Residue replacements in a minibinder against a RelE/ParE family toxin

The target is a type II toxin-antitoxin system RelE/ParE family toxin from Planctomycetales.

Target sequence: MSRRVSLTDRARRQLDDAAEWWSKNRSAEQAERWADLFTQAILDLGESAQRQPRARESKSLPIELRELLFGLGKKPSHRALFAIRPDQVVVYAIRHVSQSDVGIDDL

Starting binder, the first parent: DEEITIDVRRQFYRLLKRLKAQSERYERLARKLESPESRERLREKYRSRMRKRLEFFLNTTNLPEEERELRRALLSEADLERIDFEERLR

Computed backbone of the complex, before any changes:
């Protein structure tokens, strides 16, 4: 059973900013490949969200936050932080794996 | 309802701005290619990416389903033709 996947404005900005960083600092080709594959992985959460692990921040937040890890190589570079609602998956943030923990003000 | 529409419109314009910047980069790259076939392949790659980004936006936006369907229909007919780099930017 599939759920619709939505992004908050903040998550969408973060996705766009990450793609821009790749384009500027690596190559346009890598940025395009990264964005194509990551957006597909995000849409796939409509079926796979419950199989994704809880994010480390979840214990300190009033909602159950899960994470989707993604990268082009052997190690993930980014994480999408999301919650599961009855009728949808909501992606609240997209962060590089090295960034500090997300708090309530980041959602 | 009115604030949701304004917010989605702002997000859509932001997407169009990014796509326009990308189309300028693709055209600069196409100018470096000597064969018309290579230029067309690059331009088609851009159109395919633009289509994917627009569909992702519509699939993940907070619009009501009926408004989302309307925008998808209009976008596929008018805005894709407007955003198409070779057809609209010349």
């Amino acid at each position: 059973m599939s759920r619709r996947v939505s992004l908050t404005d903040r998550a969408r900005r973060q996705l766009d900013d990450a793609a821009e960083w790749w384009s500027k600092n690596r190559s346009a080709e890598q940025a395009e490949r990264w964005a194509d594959l990551f957006t597909q992985a995000i849409l796939d959460l409509g079926e796979s969200a419950q199989r994704q692990p809880r994010a480390r921040e979840s214990k300190s937040l009033p909602i159950e936050l899960r994470e989707l890890l993604f990268g082009l190589g052997k190690k993930p570079s980014h994480r999408a932080l999301f919650a599961i609602r009855p009728d949808q998956v909501v992606v609240y943030a997209i962060r590089h794996v090295s960034q500090s923990d997300v708090g309530i003000d980041d959602l | 309802d009115e604030e949701i529409t304004i917010d989605v419109r702002r997000q859509f314009y932001r997407l169009l701005k990014r796509l326009k910047a990308q189309s300028e980069r693709y055209e600069r790259l196409a100018r470096k290619l000597e064969s018309p076939e290579s230029r067309e392949r690059l331009r088609e790659k851009y159109r395919s990416r633009m289509r994917k980004r627009l569909e992702f936006f519509l699939n993940t936006t907070n619009l009501p389903e009926e408004e989302r369907e309307l925008r998808r229909a209009l976008l596929s007919e008018a805005d894709l033709e407007r955003i198409d780099f070779e057809e609209r930017l010349r």

Every structure and every outcome below is a prediction model's reading of the interface, not something measured at the bench.

1. The first mutant carried two replacements in the binder's helix 2, R53S and F57Y. It was predicted to bind more weakly than the parent, which stayed in place. In the parent, R53 lay against the target's A35 and formed a salt bridge with the target's D36. S53 made no lasting contact with the target. Y57 rested on the target's R12, just as F57 had, and the binder's T61 picked up a hydrogen bond to R12. Serine is short and uncharged, so the lost pairing with D36 may explain the drop, although the two replacements were made together.

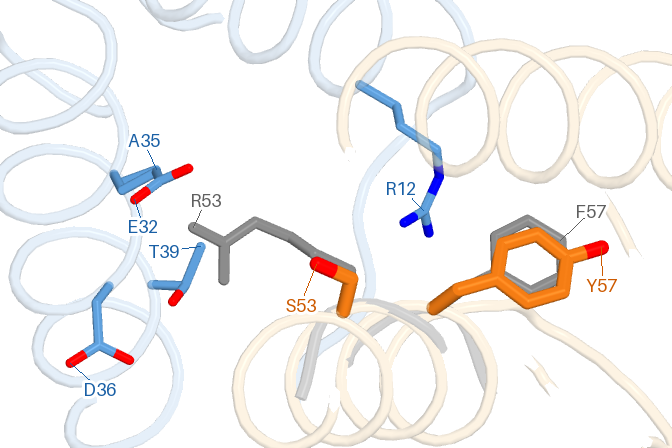
Close-up of R53S and F57Y, with the old side chains in gray, the new ones in orange and the target's R12, E32, A35, D36 and T39 in blue. Dashes in these pictures mark polar contacts in a single prediction; the text goes by what most predictions agree on, which may be fewer bonds.

2. The next mutant combined R53Y in helix 2 with R68V in helix 3. It was predicted to bind much more weakly, and the parent was kept. R53 had its salt bridge with the target's D36, while R68 lay against the target's R4, a neighbor of the same charge. The model settled on no reliable pose for this mutant, so its new contacts can't be read. One plausible factor is that tyrosine can't supply the positive charge that D36 had been paired with. The share owed to R68V is unknown.

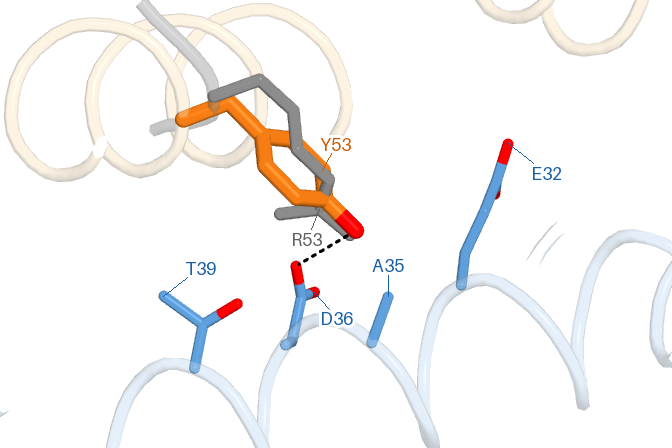
Close-up of R53Y, with the target's E32, A35, D36 and T39.

3. R25K in helix 1 and F56V in helix 2 came next. The pair was predicted to bind far more weakly, so the parent did not change. F56 was the parent's main greasy contact, sitting among the target's L7, L15, T39, I42 and L43. R25 touched A28 and formed a salt bridge with E32, both on the target. Again the predicted pose was too uncertain to interpret. Valine is smaller than phenylalanine and has no ring, so it probably filled that greasy site less well. Lysine at least kept the charge at position 25.

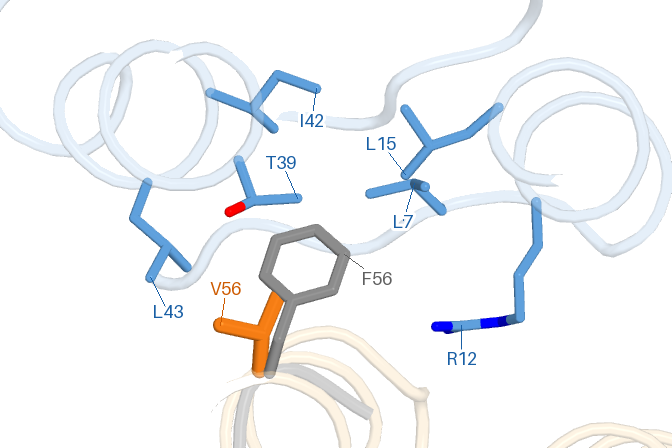
Close-up of F56V, with the mutant laid onto the parent's pose and the target's L7, R12, L15, T39, I42 and L43 shown.

4. Three replacements were made in this mutant: R18V and Y26N in helix 1, and N59F in helix 2. It was predicted to bind more weakly, and the parent remained. R18 had used its side chain to hydrogen-bond the backbone of the target's D16, and it also formed salt bridges with D16 and E20. V18 held none of this. N26 had only a marginal contact with the target's E32, where Y26 had both packed and hydrogen-bonded. F59 did gain packing on the target's R4 and L43, and the binder's K52 found a salt bridge with D36, but R25 lost its contacts with A28 and E32. Valine has no charge to offer an acidic patch, which may be part of the reason.

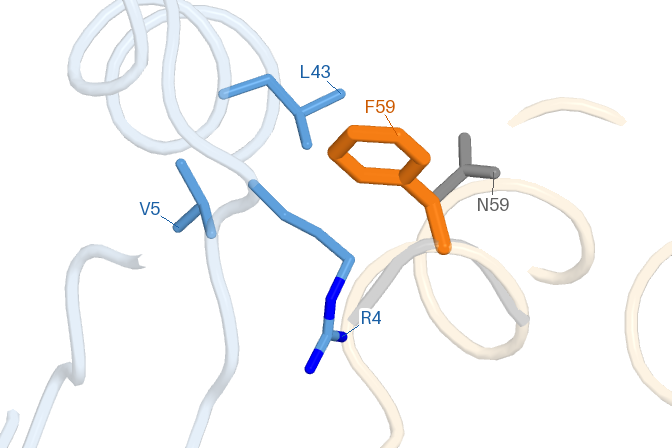
Close-up of N59F, with the target's R4, V5 and L43.

5. R49K and F56V, both in helix 2, made up the following mutant. Its predicted binding was much weaker, and the parent stood. R49 had packed on the target's E32 and formed salt bridges with E32 and D36, while F56 sat in its cluster of L7, L15, T39, I42 and L43. No trustworthy pose emerged, so the fate of these contacts is unknown. The smaller valine is again a likely contributor, since lysine preserves the positive charge at 49. Still, neither replacement was tested alone.

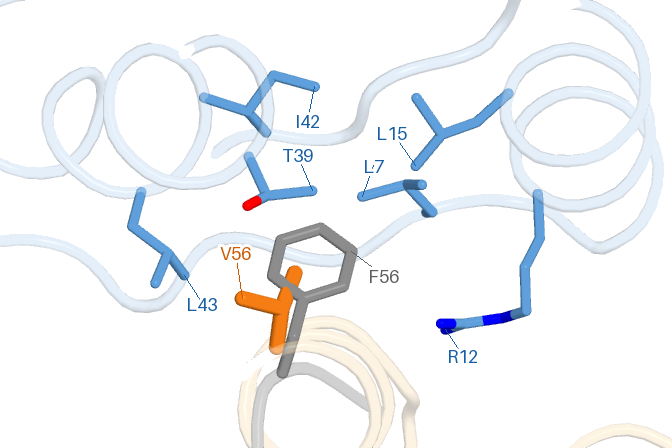
Close-up of F56V, with the mutant laid onto the parent's pose and the target's L7, R12, L15, T39, I42 and L43 shown.

6. Next, R53H in helix 2 was joined with R68D in helix 3. Predicted binding was about unchanged, and the parent was retained. H53 still packed on the target's A35 and reached D36 through a hydrogen bond instead of a salt bridge. D68 had no steady contact, even though its charge is opposite to that of the target's R4. Over on helix 1, the binder's R14 traded its salt bridge with D9 for others with D17 and E20. Histidine is polar and can still bond to an acid, which may be why this change at 53 was tolerated.

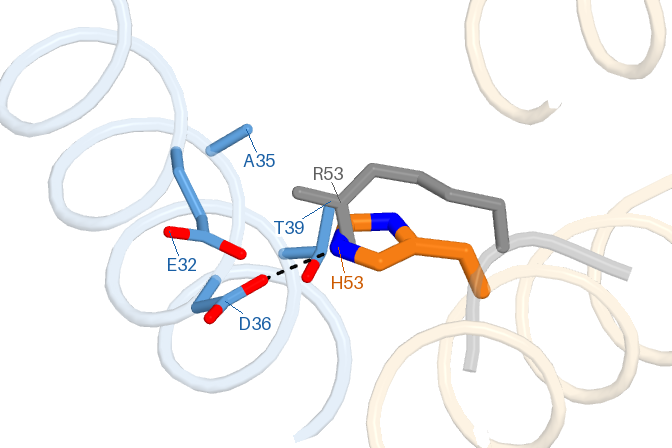
Close-up of R53H, with the target's E32, A35, D36 and T39.

7. The replacements here were R14K in helix 1 and R68K in helix 3. This mutant was predicted to bind more weakly, leaving the parent as it was. K14 kept the salt bridge with the target's D9 but lost the packing on the target's R13. K68 made no steady contact. Elsewhere, the binder's R49 no longer packed on E32, and T60 lost its backbone-to-backbone hydrogen bond with the target's L7. Lysine matches arginine's charge but lacks its broad, flat head group, so it may have covered this surface less well.

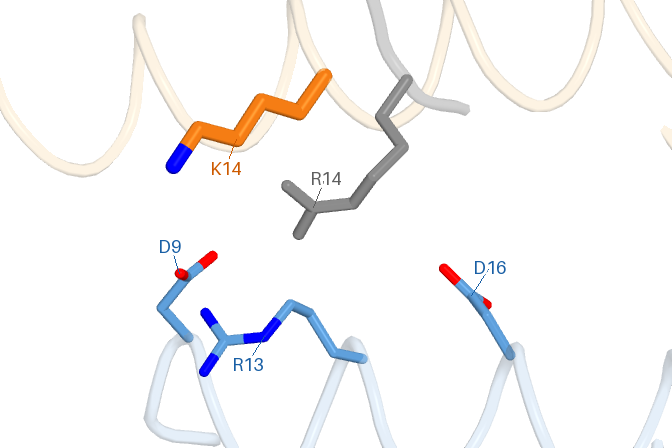
Close-up of R14K, with the target's D9, R13 and D16.

8. R14M in helix 1 was then combined with R53E and F57G in helix 2. The result was predicted to bind far more weakly, and the parent was kept. In the parent, R14 paired with the target's D9, R53 paired with D36, and F57 lay on the target's R12. The model gave no dependable pose from which to read the replacements. Glutamate at 53 would place a negative charge near the acidic D36, and repulsion there is a reasonable suspicion. With three changes at once, the damage can't be divided among them.

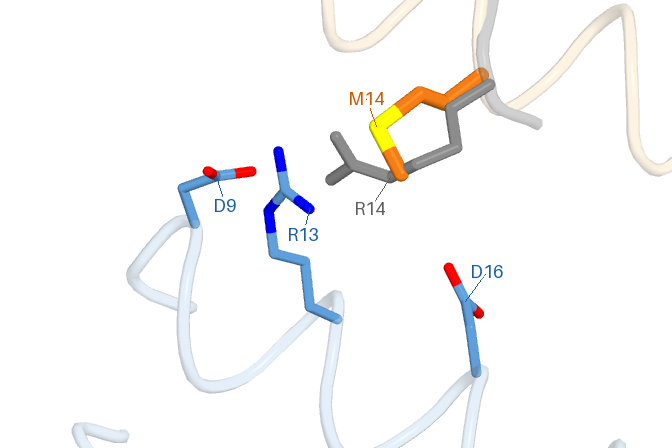
Close-up of R14M, with the mutant laid onto the parent's pose and the target's D9, R13 and D16 shown.

9. L29E in helix 1 and K52R in helix 2 formed the next mutant. It was predicted to bind more tightly and became the new parent. Position 29 of the binder touched nothing on the target before or after. K52 had only grazed the target's D36, whereas R52 formed a salt bridge with it and packed on Q40. The binder's R25 and R49 also gained salt bridges with the target's own E29. Against that, R14 lost its contacts with D9 and R13, and Q11 left D9. With contacts both gained and lost, the source of the improvement stays unsettled.

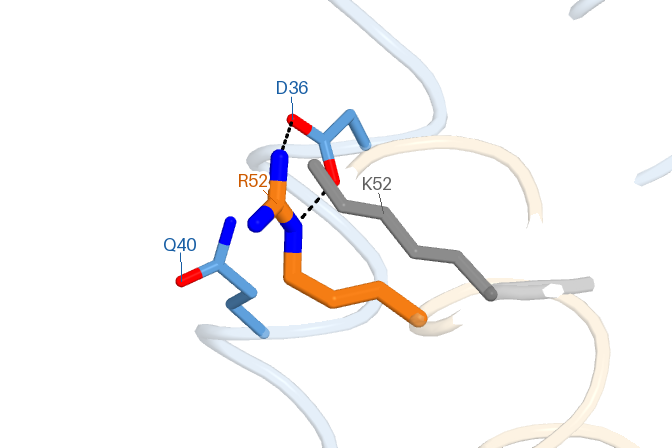
Close-up of K52R, with the target's D36 and Q40.

10. Working from the new parent, the next mutant carried Q11H in helix 1 and F56W in helix 2. It was predicted to bind more weakly, so the parent was not replaced. On paper both new side chains did well. H11 hydrogen-bonded to the target's D9 and D16, and W56 kept all of F56's packing while its side chain added a hydrogen bond to the backbone of T39. But three salt bridges to the target disappeared: K45 and R49 with E29, and R52 with D36. Tryptophan is larger than phenylalanine, and its bulk may have disturbed these neighbors on the same helix.

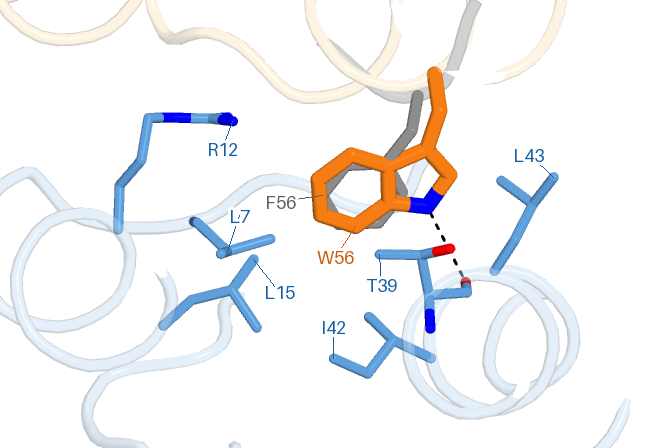
Close-up of F56W, with the target's L7, R12, L15, T39, I42 and L43.

11. A21R in helix 1 was paired with T61V in the loop after helix 2. This mutant was predicted to bind more tightly, and it took over as the parent. A21 had touched nothing on the target, while R21 formed a salt bridge with the target's E20. V61 gave up the threonine's hydrogen bond to R12 but kept the one its backbone made to R4. The binder's R14 regained its salt bridge with D9, while R25 and R49 lost theirs with the target's E29. A positive side chain facing an acid at position 21 may have helped, though T61V was not tested separately.

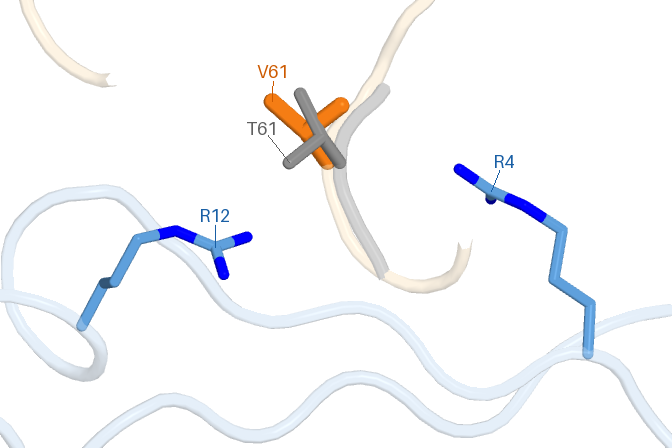
Close-up of T61V, with the target's R4 and R12.

12. Three replacements followed: I6P and R18F in helix 1, and N59K in helix 2. The mutant was predicted to bind more weakly, and the parent held. F18 lost everything R18 had made with the target's D16 and E20. Position 6 had no steady target contact in either version, and K59 packed on the target's L43. The pose also shifted: the binder's R53 switched its salt bridge from D36 to D16, and Y26 lost its hydrogen bond to E32. Phenylalanine can't neutralize acidic neighbors, which probably counted against it here.

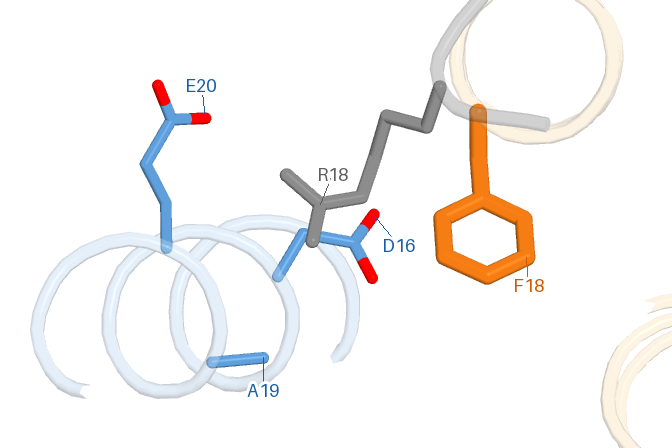
Close-up of R18F, with the target's D16, A19 and E20.

13. The next mutant held Q11Y and Y26K in helix 1 and T60Y in helix 2. Its predicted binding was far weaker, and the parent remained. Y11 gained a good deal, packing on the target's L7, R12, L15 and D16 and hydrogen-bonding to R12 and D16. K26 exchanged a hydrogen bond with E32 for packing on A28. Y60, however, lost every contact T60 had made with the target's L7 and R12, and the whole pose was different. Tyrosine is much bulkier than threonine and may not have fitted at 60.

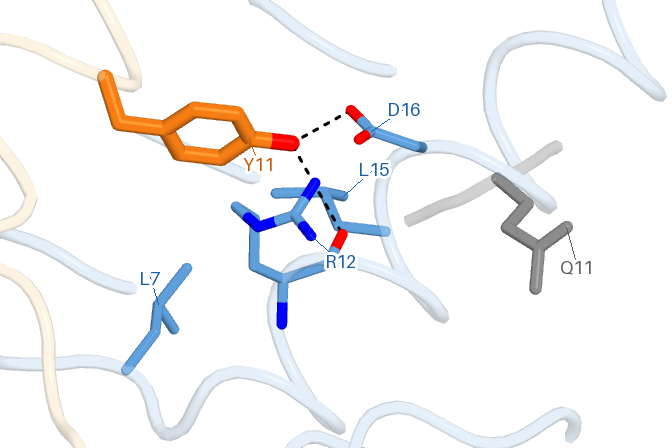
Close-up of Q11Y, with the parent laid onto the mutant's pose and the target's L7, R12, L15 and D16 shown.

14. K45R, R52S and L58F, all in helix 2, were introduced together. The mutant was predicted to bind more tightly and became the parent. The contacts do little to explain this. R45 only brushed the target's E32, much as K45 had brushed E29 and E32. S52 lost the salt bridge with D36, and position 58 had no steady target contact before or after. The one other change was that the binder's R53 now paired with the target's D16 instead of D36. Which replacement helped can't be told.

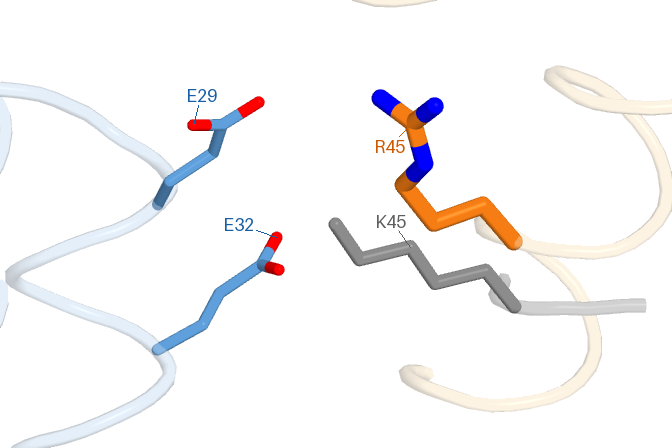
Close-up of K45R, with the target's E29 and E32.

15. E37A in helix 2 was combined with R71F and E81D in helix 3. The mutant was predicted to bind more weakly, so the parent was kept. None of the three positions touched the target, either before or after. Among the other residues, Y26 gained packing on the target's E32, R68 came near the like-charged R4, and R18 lost the hydrogen bond from its side chain to the backbone of D16. These small shifts don't account convincingly for the result.

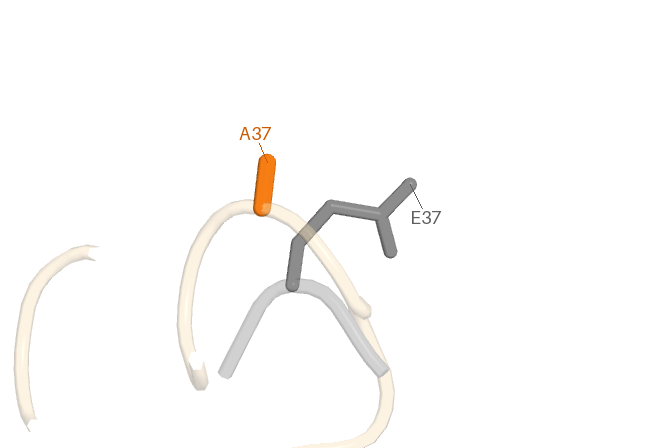
Close-up of E37A, where no target residue is close enough to be drawn.

16. Q11R in helix 1 was joined by F56E and T60V in helix 2. Predicted binding fell by a large margin, and the parent stayed. F56 had been packed among the target's L7, L15, T39 and L43. T60 had shared a backbone-to-backbone hydrogen bond with L7 and made further hydrogen bonds to R12. No reliable pose was obtained for the mutant. A charged glutamate is poorly suited to a greasy site, so F56E is a natural suspect, though not an isolated one.

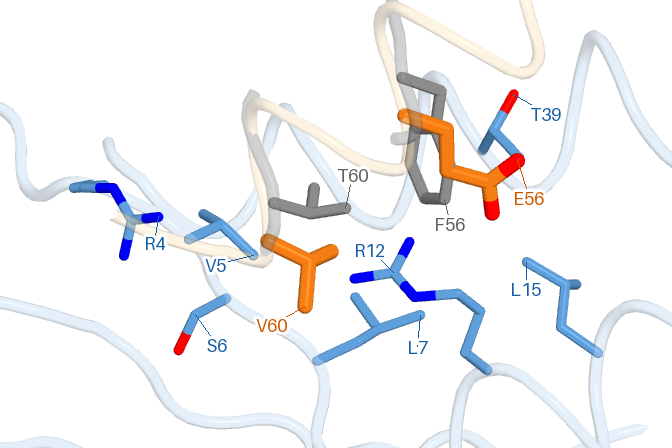
Close-up of T60V and F56E, with the mutant laid onto the parent's pose and the target's R4, V5, S6, L7, R12, L15 and T39 shown.

17. This mutant had R14E and R18Q in helix 1 and R45Y in helix 2. It was predicted to bind much more weakly, leaving the parent unchanged. E14 lost the salt bridge with the target's D9 and all steady contact. Q18 still packed on and hydrogen-bonded to D16, but the salt bridges with D17 and E20 were gone. Y45 did gain packing and a hydrogen bond on the target's E32. The likeliest trouble is charge, since E14 brought a negative group toward a surface that is already acidic.

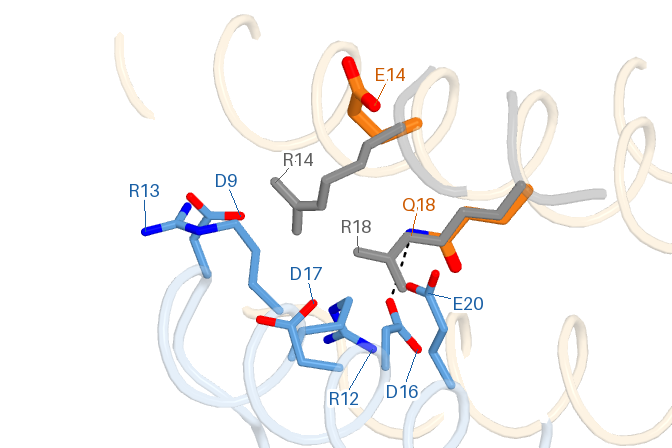
Close-up of R18Q and R14E, with the target's D9, R12, R13, D16, D17 and E20.

18. L15H and Q22M, both in helix 1, made the last mutant. It was predicted to bind far more weakly, and the parent stood. The binder's L15 had no steady contact with the target, and Q22 had only skimmed the target's E32. The pose could not be trusted, so the interface offers no explanation. Histidine is more polar than leucine and may have unsettled the binder's own packing, but that is a guess.

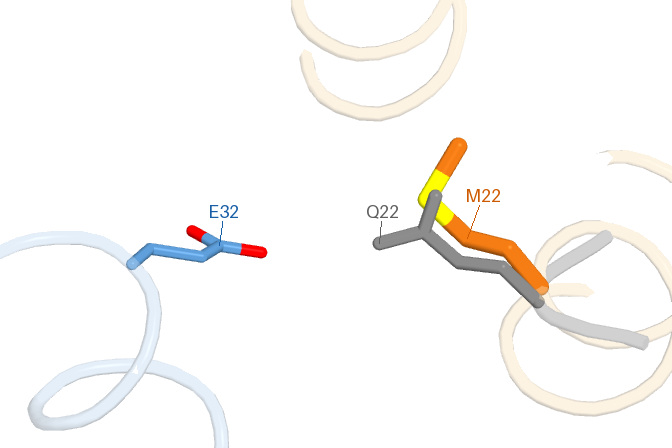
Close-up of Q22M, with the mutant laid onto the parent's pose and the target's E32 shown.

The best design overall was therefore the parent set in paragraph 14. It differs from the start by A21R, L29E, K45R, K52S, L58F and T61V, and it was predicted to bind much more tightly than the start.

Final design: DEEITIDVRRQFYRLLKRLKRQSERYEREARKLESPESRERLRERYRSRMRSRLEFFFNTVNLPEEERELRRALLSEADLERIDFEERLR

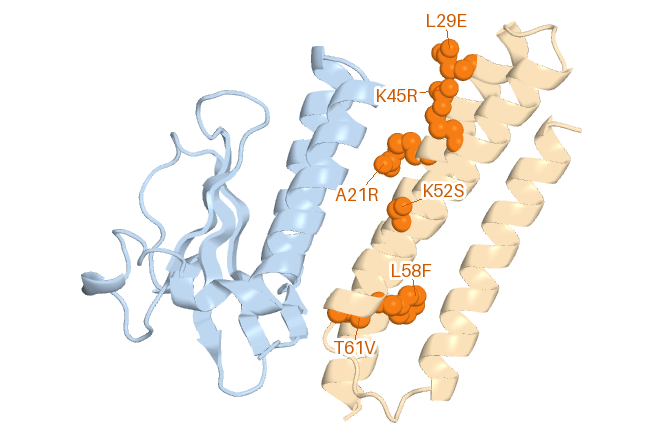
The whole final complex, with the target in pale blue, the binder in pale orange and the side chains that differ from the start as orange spheres.

What does this target want from a binder? The predictions favor positive side chains against its acidic helices. On helix 1, arginine at 14 and 18 faced D9, D16, D17 and E20, and every mutant that changed either one was predicted to be weaker, though always alongside other replacements. R10 also paired with D9 but was never varied. On helix 2, position 53 favored a side chain that could bond to an acid: arginine served, histidine was tolerated in its pairing, and serine, tyrosine and glutamate all appeared in weaker mutants.

The greasy patch around L7, L15, T39 and L43 favored phenylalanine at 56. Valine, tryptophan and glutamate all came with losses. Position 60 favored a small side chain that can hydrogen-bond, since mutants with tyrosine or valine there fell far. At 61, valine was acceptable, perhaps because the backbone bond to R4 survived.

The things to avoid are negative charge facing the target's acids, charge in the greasy patch, and bulk at 60. Some questions stay open. Position 52 improved in company both as arginine and then as serine, so its salt bridge with D36 seems dispensable. R21's bond to E20 was not among the final design's steady contacts. Positions that never touch the target also came with gains and losses, so they deserve care, and preferably testing one at a time.